# Design review: a nanobody against a DUF5655 domain-containing protein

The target is a DUF5655 domain-containing protein from Bacillota.

Target sequence: MSERDNKLNIIEQFKILIKSIDKYDRHYYYLDLKNKKKPALIVMQLSHTGNGYINGSYVNTSAYKTTKAGDINIKNLTDAEIIQLIDEAIHNLT

Starting nanobody, numbered sequentially along the chain: EVQVVESGGGLVQPGGSLRLSCAASGFSNSTRLIALGWYRQAPGNQHERVAIINRDGVQIYPDSVKGRFTISRDNAKNTGYLQMNSLKSEDTAVYYCAAFYRDPLLRPYWGQGTQVTVSS

Backbone model:
């Protein structure tokens, strides 16, 4: 099982999230928000190498290095970190 | 404080079955268990994820155990179970339960482990 496949399995346990795939086979996960026209992008650009990002706008990023845009690279995160960050983002938005 | 305690390990012959239990305790009603997981480690190997179940009952398994192992949870008791059927010598390991908690420190809570030995 590839590094990306391991991450997909973890992320897709969150059935409330809606998946999208771009033309470069990168995976995105959105939370549909009541009374909003645009869903919240939670996980973005998850590529076959296992690079991908959790949107830092919805979680506490103080314990993590962030990109210029404020997002957390998930490539080297543990199962626990991915699960807990996604749960935090969903909790904060609902 | 959250505590995680495994039980149910032991010695079993190939083809046999074991049921492991994982009790998570020591939290208030405002604290919720996001997921329970089972990991295993044989001597000289890294931890391998064996099963995870989230609070909605969604389960994941690696191919090595799919169809033989079943994770379940009792939300009322905050207890998880791993039913292990058709055991093979390759399943010999220490099995660890992990409780994934909504926790500001973003850490799992691990039990001390329970030995499973599959031997003729």
């Amino acid at each position: 099982m590839s590094e990306r496949d391991n991450k997909l399995n973890i992320i897709e346990q969150f059935k409330i999230l809606i998946k999208s795939i771009d033309k470069y086979d990168r995976h995105y996960y959105y939370l549909d928000l009541k009374n909003k026209k645009k869903p919240a992008l939670i996980v973005m650009q998850l590529s076959h190498t296992g690079n991908g990002y959790i949107n830092g706008s919805y979680v506490n990023t103080s314990a993590y290095k962030t990109t210029k845009a404020g997002d957390i690279n998930i490539k080297n995160l543990t199962d626990a970190e991915i699960i807990q960050l996604i749960d935090e983002a969903i909790h904060n938005l609902t | 404080e959250v505590q995680v305690v495994e039980s149910g390990g032991g010695l079993v012959q190939p083809g046999g079955s074991l049921r492991l239990s994982c009790a998570a305790s020591g939290f208030s009603n405002s604290t919720r268990l996001i997921a329970l997981g089972w990991y295993r480690q044989a001597p000289g190997n890294q931890h391998e994820r064996v099963a995870i179940i989230n609070r909605d009952g969604v389960q994941i398994y690696p191919d090595s155990v799919k169809g033989r192992f079943t994770i379940s949870r009792d939300n009322a008791k905050n207890t998880g179970y791993l039913q292990m059927n058709s055991l093979k010598s390759e399943d010999t390991a220490v099995y660890y339960c992990a409780a994934f908690y909504r926790d500001p420190l973003l850490r799992p809570y691990w039990g001390q482990g329970t030995q499973v030995t599959v031997s003729s």

All structures and outcomes here are computed predictions, and none has been confirmed by experiment.

## CDR2 and the surface around target Q13

Round 1 makes N54I and I60N in the binder's CDR2. N54 rests against target Q13 and hydrogen-bonds to its backbone, while I60 touches target N9, I10 and Q13. Introduce both and you get a large improvement in predicted binding, so they enter the baseline, the best design so far. I54 nestles among target I10, Q13, F14 and I83, and the backbones of binder I52 and I54 bond to Q13. The N60 backbone bonds to target N9. Burying a hydrophobic patch probably helps, though neither change is tested alone.

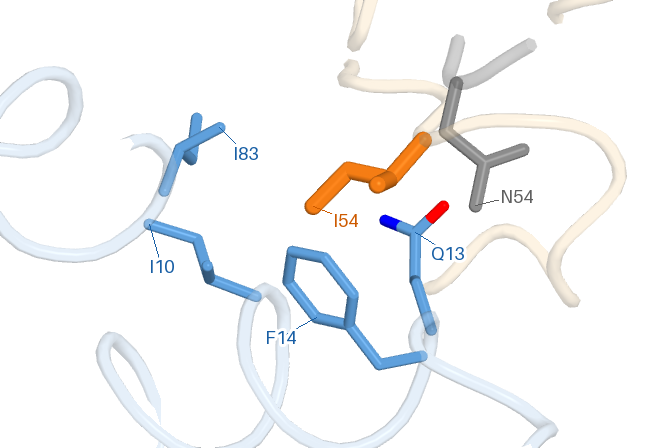
N54I beside target I10, Q13, F14 and I83, with the old side chain gray, the new one orange and target residues blue. Only one of the repeated predictions is pictured each time, with dashes for its possible hydrogen bonds; the text goes by what most predictions agree on, which may be fewer bonds.

Round 2 pairs I54A, at that patch, with V58I, where valine touches target K15. If you make these changes, predicted binding falls sharply, and the baseline stays. No reliable pose emerges; alanine may be too short to cover the patch.

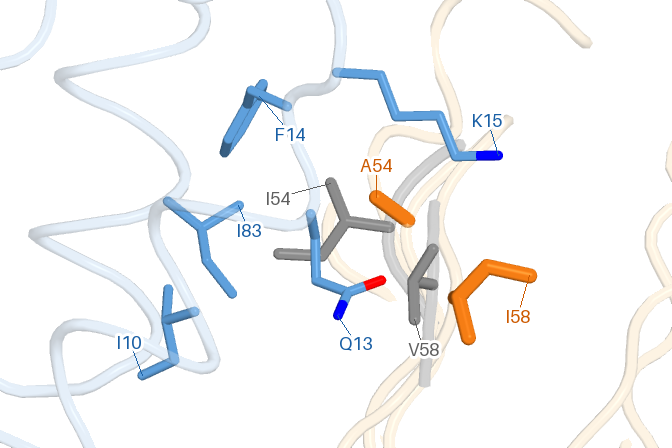
I54A and V58I with target I10, Q13, F14, K15 and I83.

Round 3 tries V58Y, beside target K15, and F100M, whose CDR3 phenylalanine lies against target A80 and I83. The binder is now predicted to bind far less readily, and neither is kept. Its placement is too uncertain to show why.

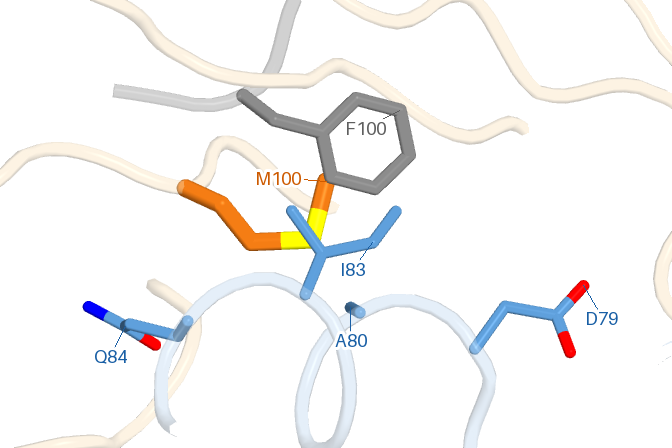
F100M with target D79, A80, I83 and Q84.

Round 4 puts I54L at the hydrophobic patch and V58A beside target K15. The result is a large decline in modelled binding, and both are dropped. A58 still reaches K15, but L54 loses target I10 and I83, and the backbone bonds from binder I52 and N60 disappear. Side-chain shape may therefore matter as well as hydrophobicity.

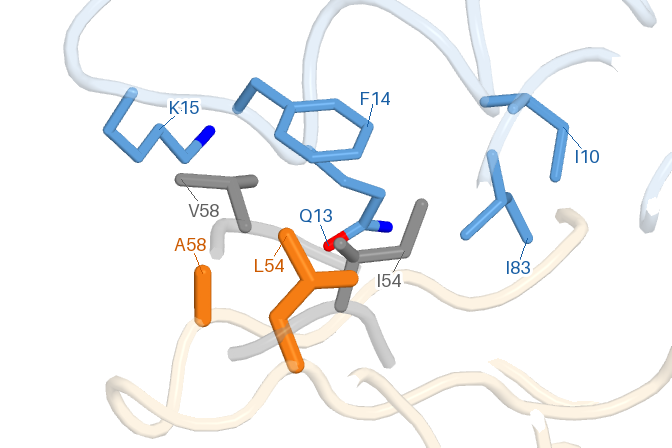
I54L and V58A with target I10, Q13, F14, K15 and I83.

## The edge at target D87

Round 5 makes I34L in CDR1, where isoleucine contacts target I83 and D87, and R55Y in CDR2, where arginine forms a salt bridge with D87. Make these two and predicted binding goes up; both join the baseline. L34 keeps the same neighbors, while Y55 leans on target F14 and hydrogen-bonds to D87. Binder R32 now pairs with D87, and the backbone of binder D103 bonds to target Q84. Tyrosine plausibly suits this boundary between aromatic and charged surface.

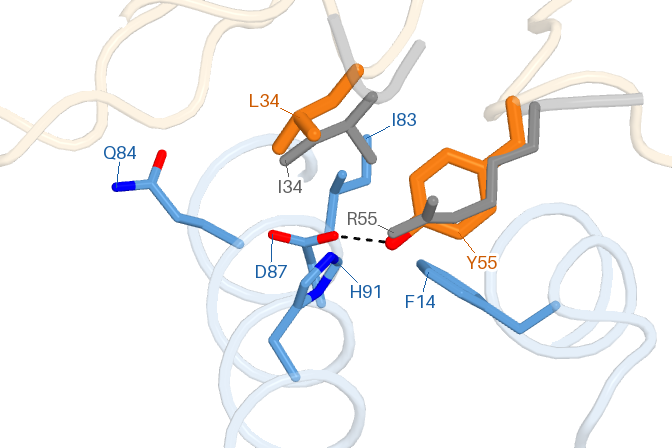
I34L and R55Y with target F14, I83, Q84, D87 and H91.

## The contacts along target N9 and Q13

Round 6 tests N60P and D103I, at residues whose backbones bond to target N9 and Q84 respectively. The binder is now expected to bind less readily, so the baseline holds. Both bonds vanish, as does the salt bridge from binder R32. Proline lacks an amide hydrogen and constrains the backbone, which could explain the loss at N9.

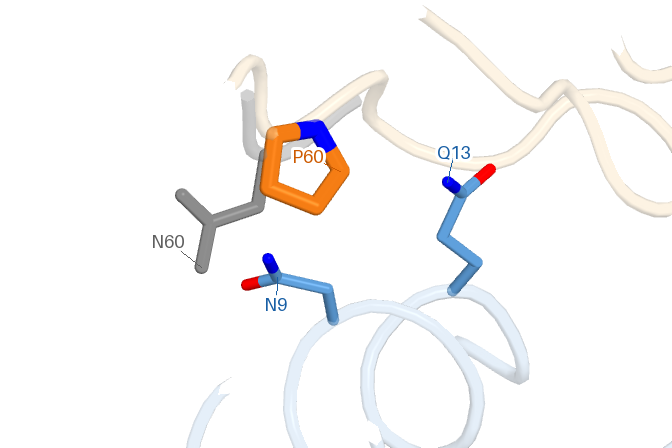
N60P with target N9 and Q13.

Round 7 makes I52S and N60Q, where the binder backbone bonds to target Q13 and N9 respectively. What you get is a steep decline in computed binding, and the pair is discarded. With no dependable pose, the cause stays open.

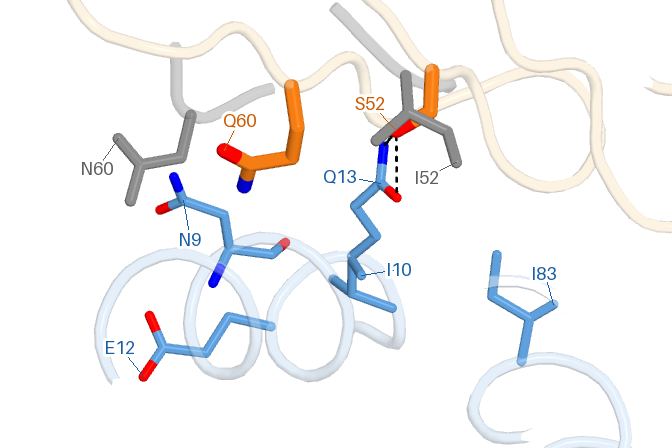
I52S and N60Q with target N9, I10, E12, Q13 and I83.

Round 8 places I54Y at the hydrophobic patch and N60F at the backbone link to target N9. With these changes, predicted binding goes far down, and neither carries forward. The complex is poorly defined, but the rings may be too bulky for a close fit.

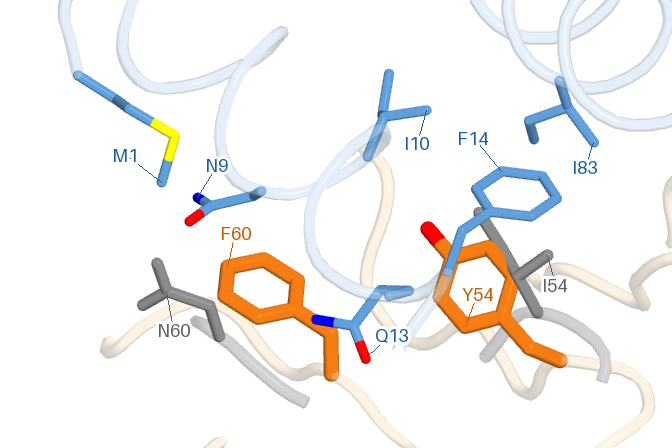
I54Y and N60F with target M1, N9, I10, Q13, F14 and I83.

## CDR1 and the surface around target F14 and I83

Round 9 changes only L36M, at a CDR1 residue with no persistent target contact. The binder is predicted to bind about as before, and L36 stays. Methionine makes no lasting contact either. Binder R32 loses its salt bridge to target D87, which suggests that this pairing contributes little.

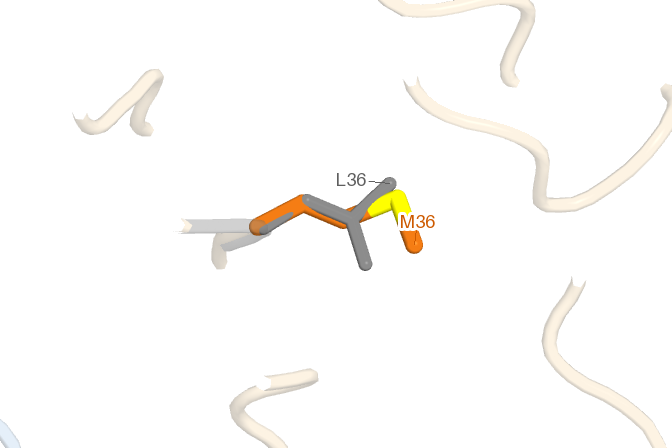
L36M, with no target residue near enough to draw.

Round 10 combines L34V, against target I83 and D87, with I54T, against target I10, Q13, F14 and I83. Introduce them and you get a large drop in predicted binding, leaving the baseline unchanged. No trustworthy pose results. Both side chains shrink and threonine adds polarity, so poorer cover of I83 is one possible cause.

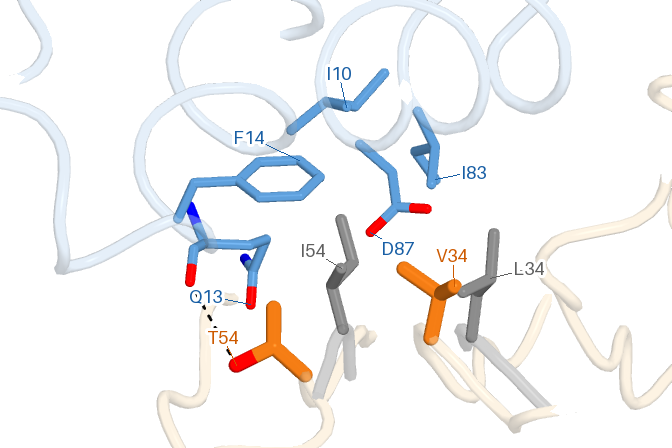
I54T and L34V with target I10, Q13, F14, I83 and D87.

## CDR2 and CDR3 across the target helices

Round 11 makes Y55W, R107K and P108L. Y55 engages target F14 and D87; in CDR3, R107 grazes target A80 and P108 sits against it. If you make all three, modelled binding falls steeply, and the set is rejected. The pose is uncertain, and no single change can be blamed.

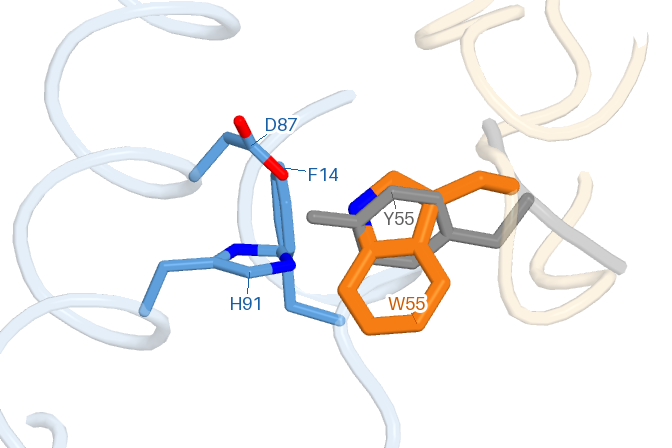
Y55W, with the variant laid onto the earlier design's pose, beside target F14, D87 and H91.

Round 12 tries G57N, L106V and R107K. G57 only skims target Q13 and K15, L106 contacts target Y64, E81 and Q84, and R107 brushes target A80. The binder is now predicted to bind more readily, and all three enter the baseline. N57 lies against Q13 and K15 and bonds to the Q13 backbone. V106 trades Y64 for A80, K107 stays peripheral, and binder R32 again loses its salt bridge. The added hydrogen bond or the shifted CDR3 packing could account for the gain.

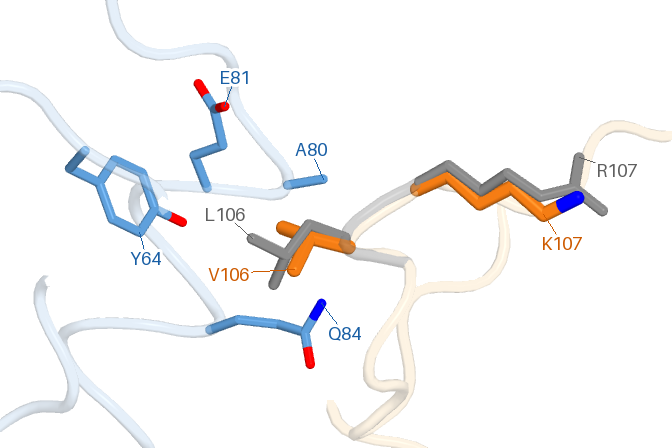
L106V and R107K with target Y64, A80, E81 and Q84.

Round 13 makes Q59T alone, replacing a CDR2 glutamine that hardly reaches target Q13. The result is an improvement in predicted binding, and T59 is carried forward. It hydrogen-bonds to both the backbone and side chain of target N9 and rests on target E12 and Q13. The gain belongs to this change, probably because a short side chain holds its hydroxyl close to the helix.

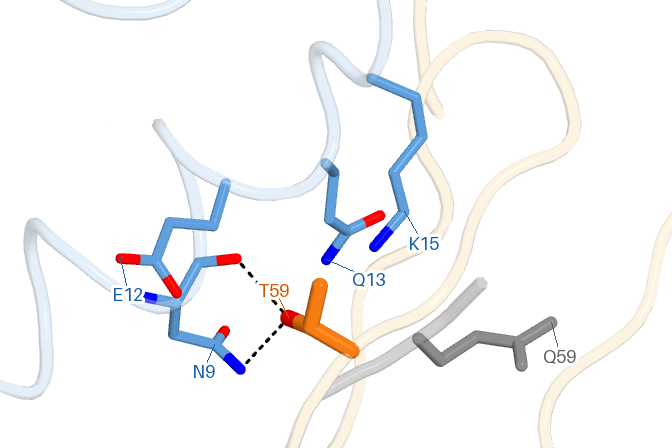
Q59T with target N9, E12, Q13 and K15.

Round 14 combines I52L, I54P and L105Y. Both isoleucines bond through their backbones to target Q13, I54 also covers the hydrophobic patch, and L105 grazes target Q84. Make these changes and computed binding drops heavily; none is kept. There is no reliable pose, though proline could disrupt the backbone pairing with Q13.

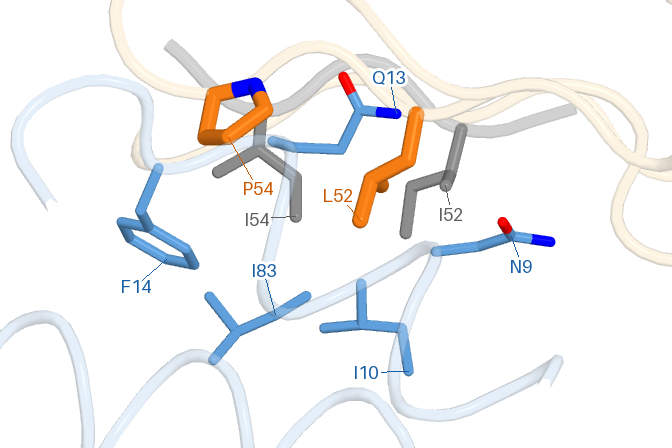
I54P and I52L with target N9, I10, Q13, F14 and I83.

Round 15 tests N60G, F100V and L105I. The N60 backbone bonds to target N9, F100 covers target D79, A80 and I83, and L105 skims target Q84. The binder is expected to bind much as before, so the baseline stands. V100 contacts A80, I83 and Q84, while I105 makes no stable contact. Binder positions 52, 54 and 60 lose their backbone bonds, but new packing by binder L34, I52 and T59 may compensate.

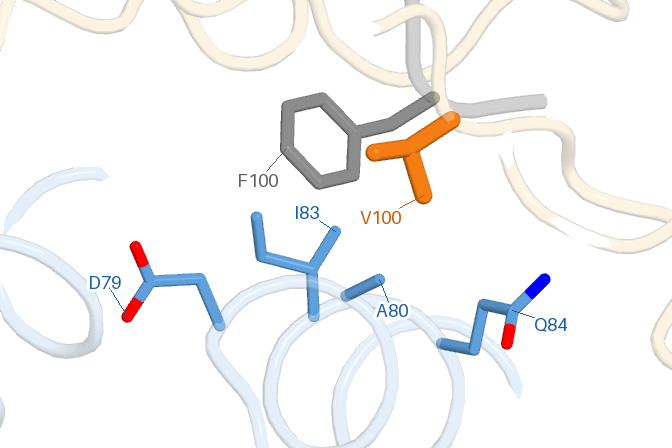
F100V with target D79, A80, I83 and Q84.

Round 16 makes I54S, R102K and D103H. I54 fills the hydrophobic patch, R102 forms a salt bridge with target D87, and the D103 backbone bonds to target Q84. Introduce these and you get a large decline in predicted binding; all are dropped. S54 bonds to target Q13 but loses target I10, F14 and I83, and binder Y55 also leaves F14. K102 exchanges the salt bridge for contact with Q84, while H103 keeps the backbone bond. Polar bonding seems a poor substitute for hydrophobic burial here, although losing R102 may contribute.

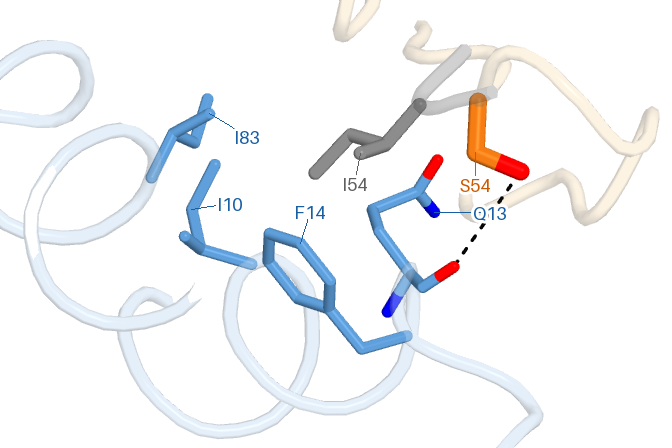
I54S with target I10, Q13, F14 and I83.

## The CDR2 rim from target N9 to K15

Round 17 pairs V58S with P108E. In this baseline, V58 only brushes target Q13 and K15, and P108 just reaches target A80. If you make both, predicted binding goes far down, and the baseline remains. The pose is unresolved, and those faint contacts do not explain the loss.

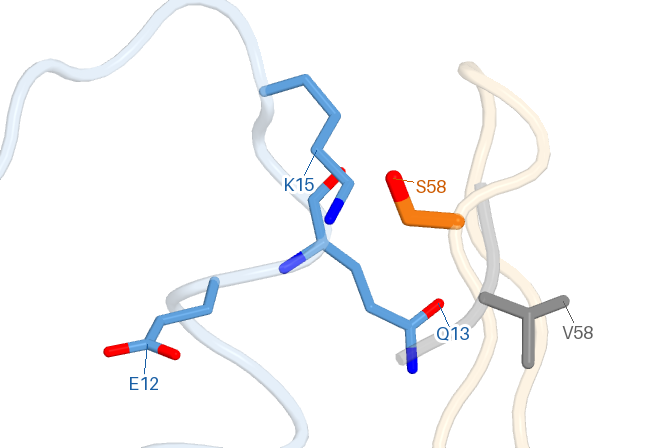
V58S, with the variant laid onto the earlier design's pose, beside target E12, Q13 and K15.

Round 18 combines V58S, near target Q13 and K15, with D56N, at a binder residue with no consistent contact. The binder is now modelled to bind far less readily, and neither is retained. S58 bonds to Q13 and N56 grazes Q13 and K15, but binder I54 loses target I10, I52 its bond to Q13, and framework R49 its bond to target N9. The changes may shift CDR2 out of position.

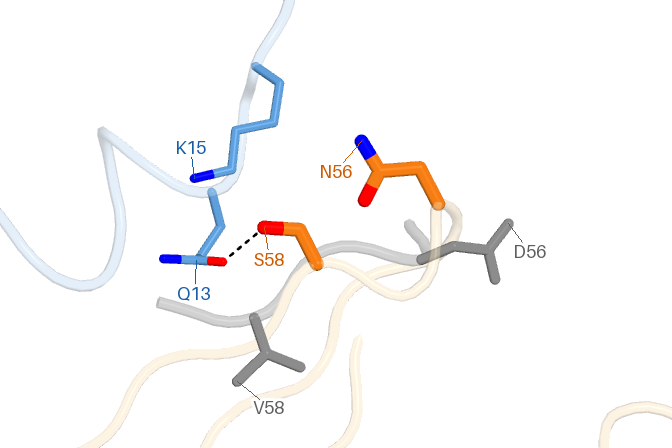
V58S and D56N with target Q13 and K15.

Round 19 makes T59L, Y101S and K107H. T59 bonds to target N9, the Y101 backbone bonds to target Q84, and K107 skims target A80 and Q84. What you get is a large fall in predicted binding, so the baseline is kept. S101 preserves its backbone bond, and H107 has no lasting contact. L59 lies against target N9, I10 and Q13 without threonine's hydrogen bonds, and binder R49 loses N9 and I10. Disruption of this polar network is a plausible cause, though T59L is not isolated.

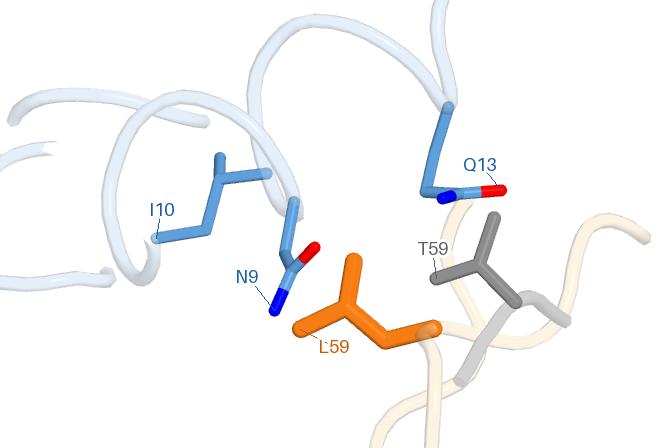
T59L, with the old binder laid onto the new pose, beside target N9, I10 and Q13.

## The whole interface

The best design is the baseline from round 13, predicted to bind far better than the start. It carries I34L, N54I, R55Y, G57N, Q59T, I60N, L106V and R107K.

Final sequence: EVQVVESGGGLVQPGGSLRLSCAASGFSNSTRLLALGWYRQAPGNQHERVAIIIYDNVTNYPDSVKGRFTISRDNAKNTGYLQMNSLKSEDTAVYYCAAFYRDPLVKPYWGQGTQVTVSS

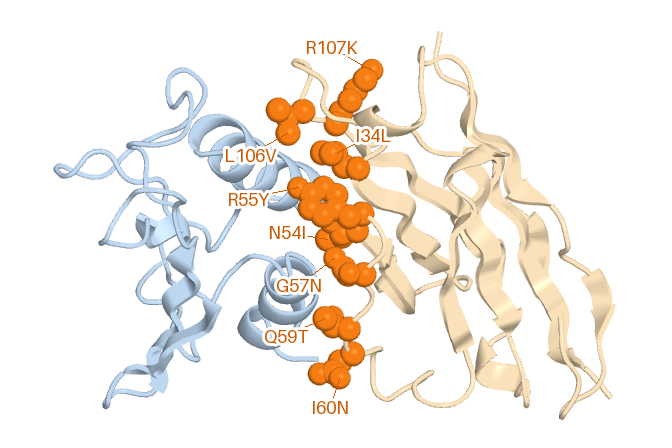
The final complex, with the target pale blue, the binder pale orange and side chains that differ from the start as orange spheres.

The predictions favor a hydrophobic center with polar contacts around it. Isoleucine suits binder position 54, covering target I10, F14 and I83, with binder L34 and Y55 extending the contact toward target D87. Along target N9 to Q13, they favor compact polar side chains, most clearly binder T59 and possibly N57, alongside CDR2 backbone bonds.

On the opposite helix, framework Y39 and R49 hold target D79, binder R102 pairs with target D87, and the CDR3 backbone bonds to target Q84. Nonpolar residues at binder positions 100 and 106 cover target A80. Binder positions 36, 60, 100 and 105 appear to allow some variation.

The predictions argue against replacing binder I54, even with leucine, or disturbing V58 despite its light contact. They also disfavor leucine at binder position 59 and proline at 60. Each of these warnings rests on combined changes, and the repeated losses at 54 and 58 offer the strongest evidence.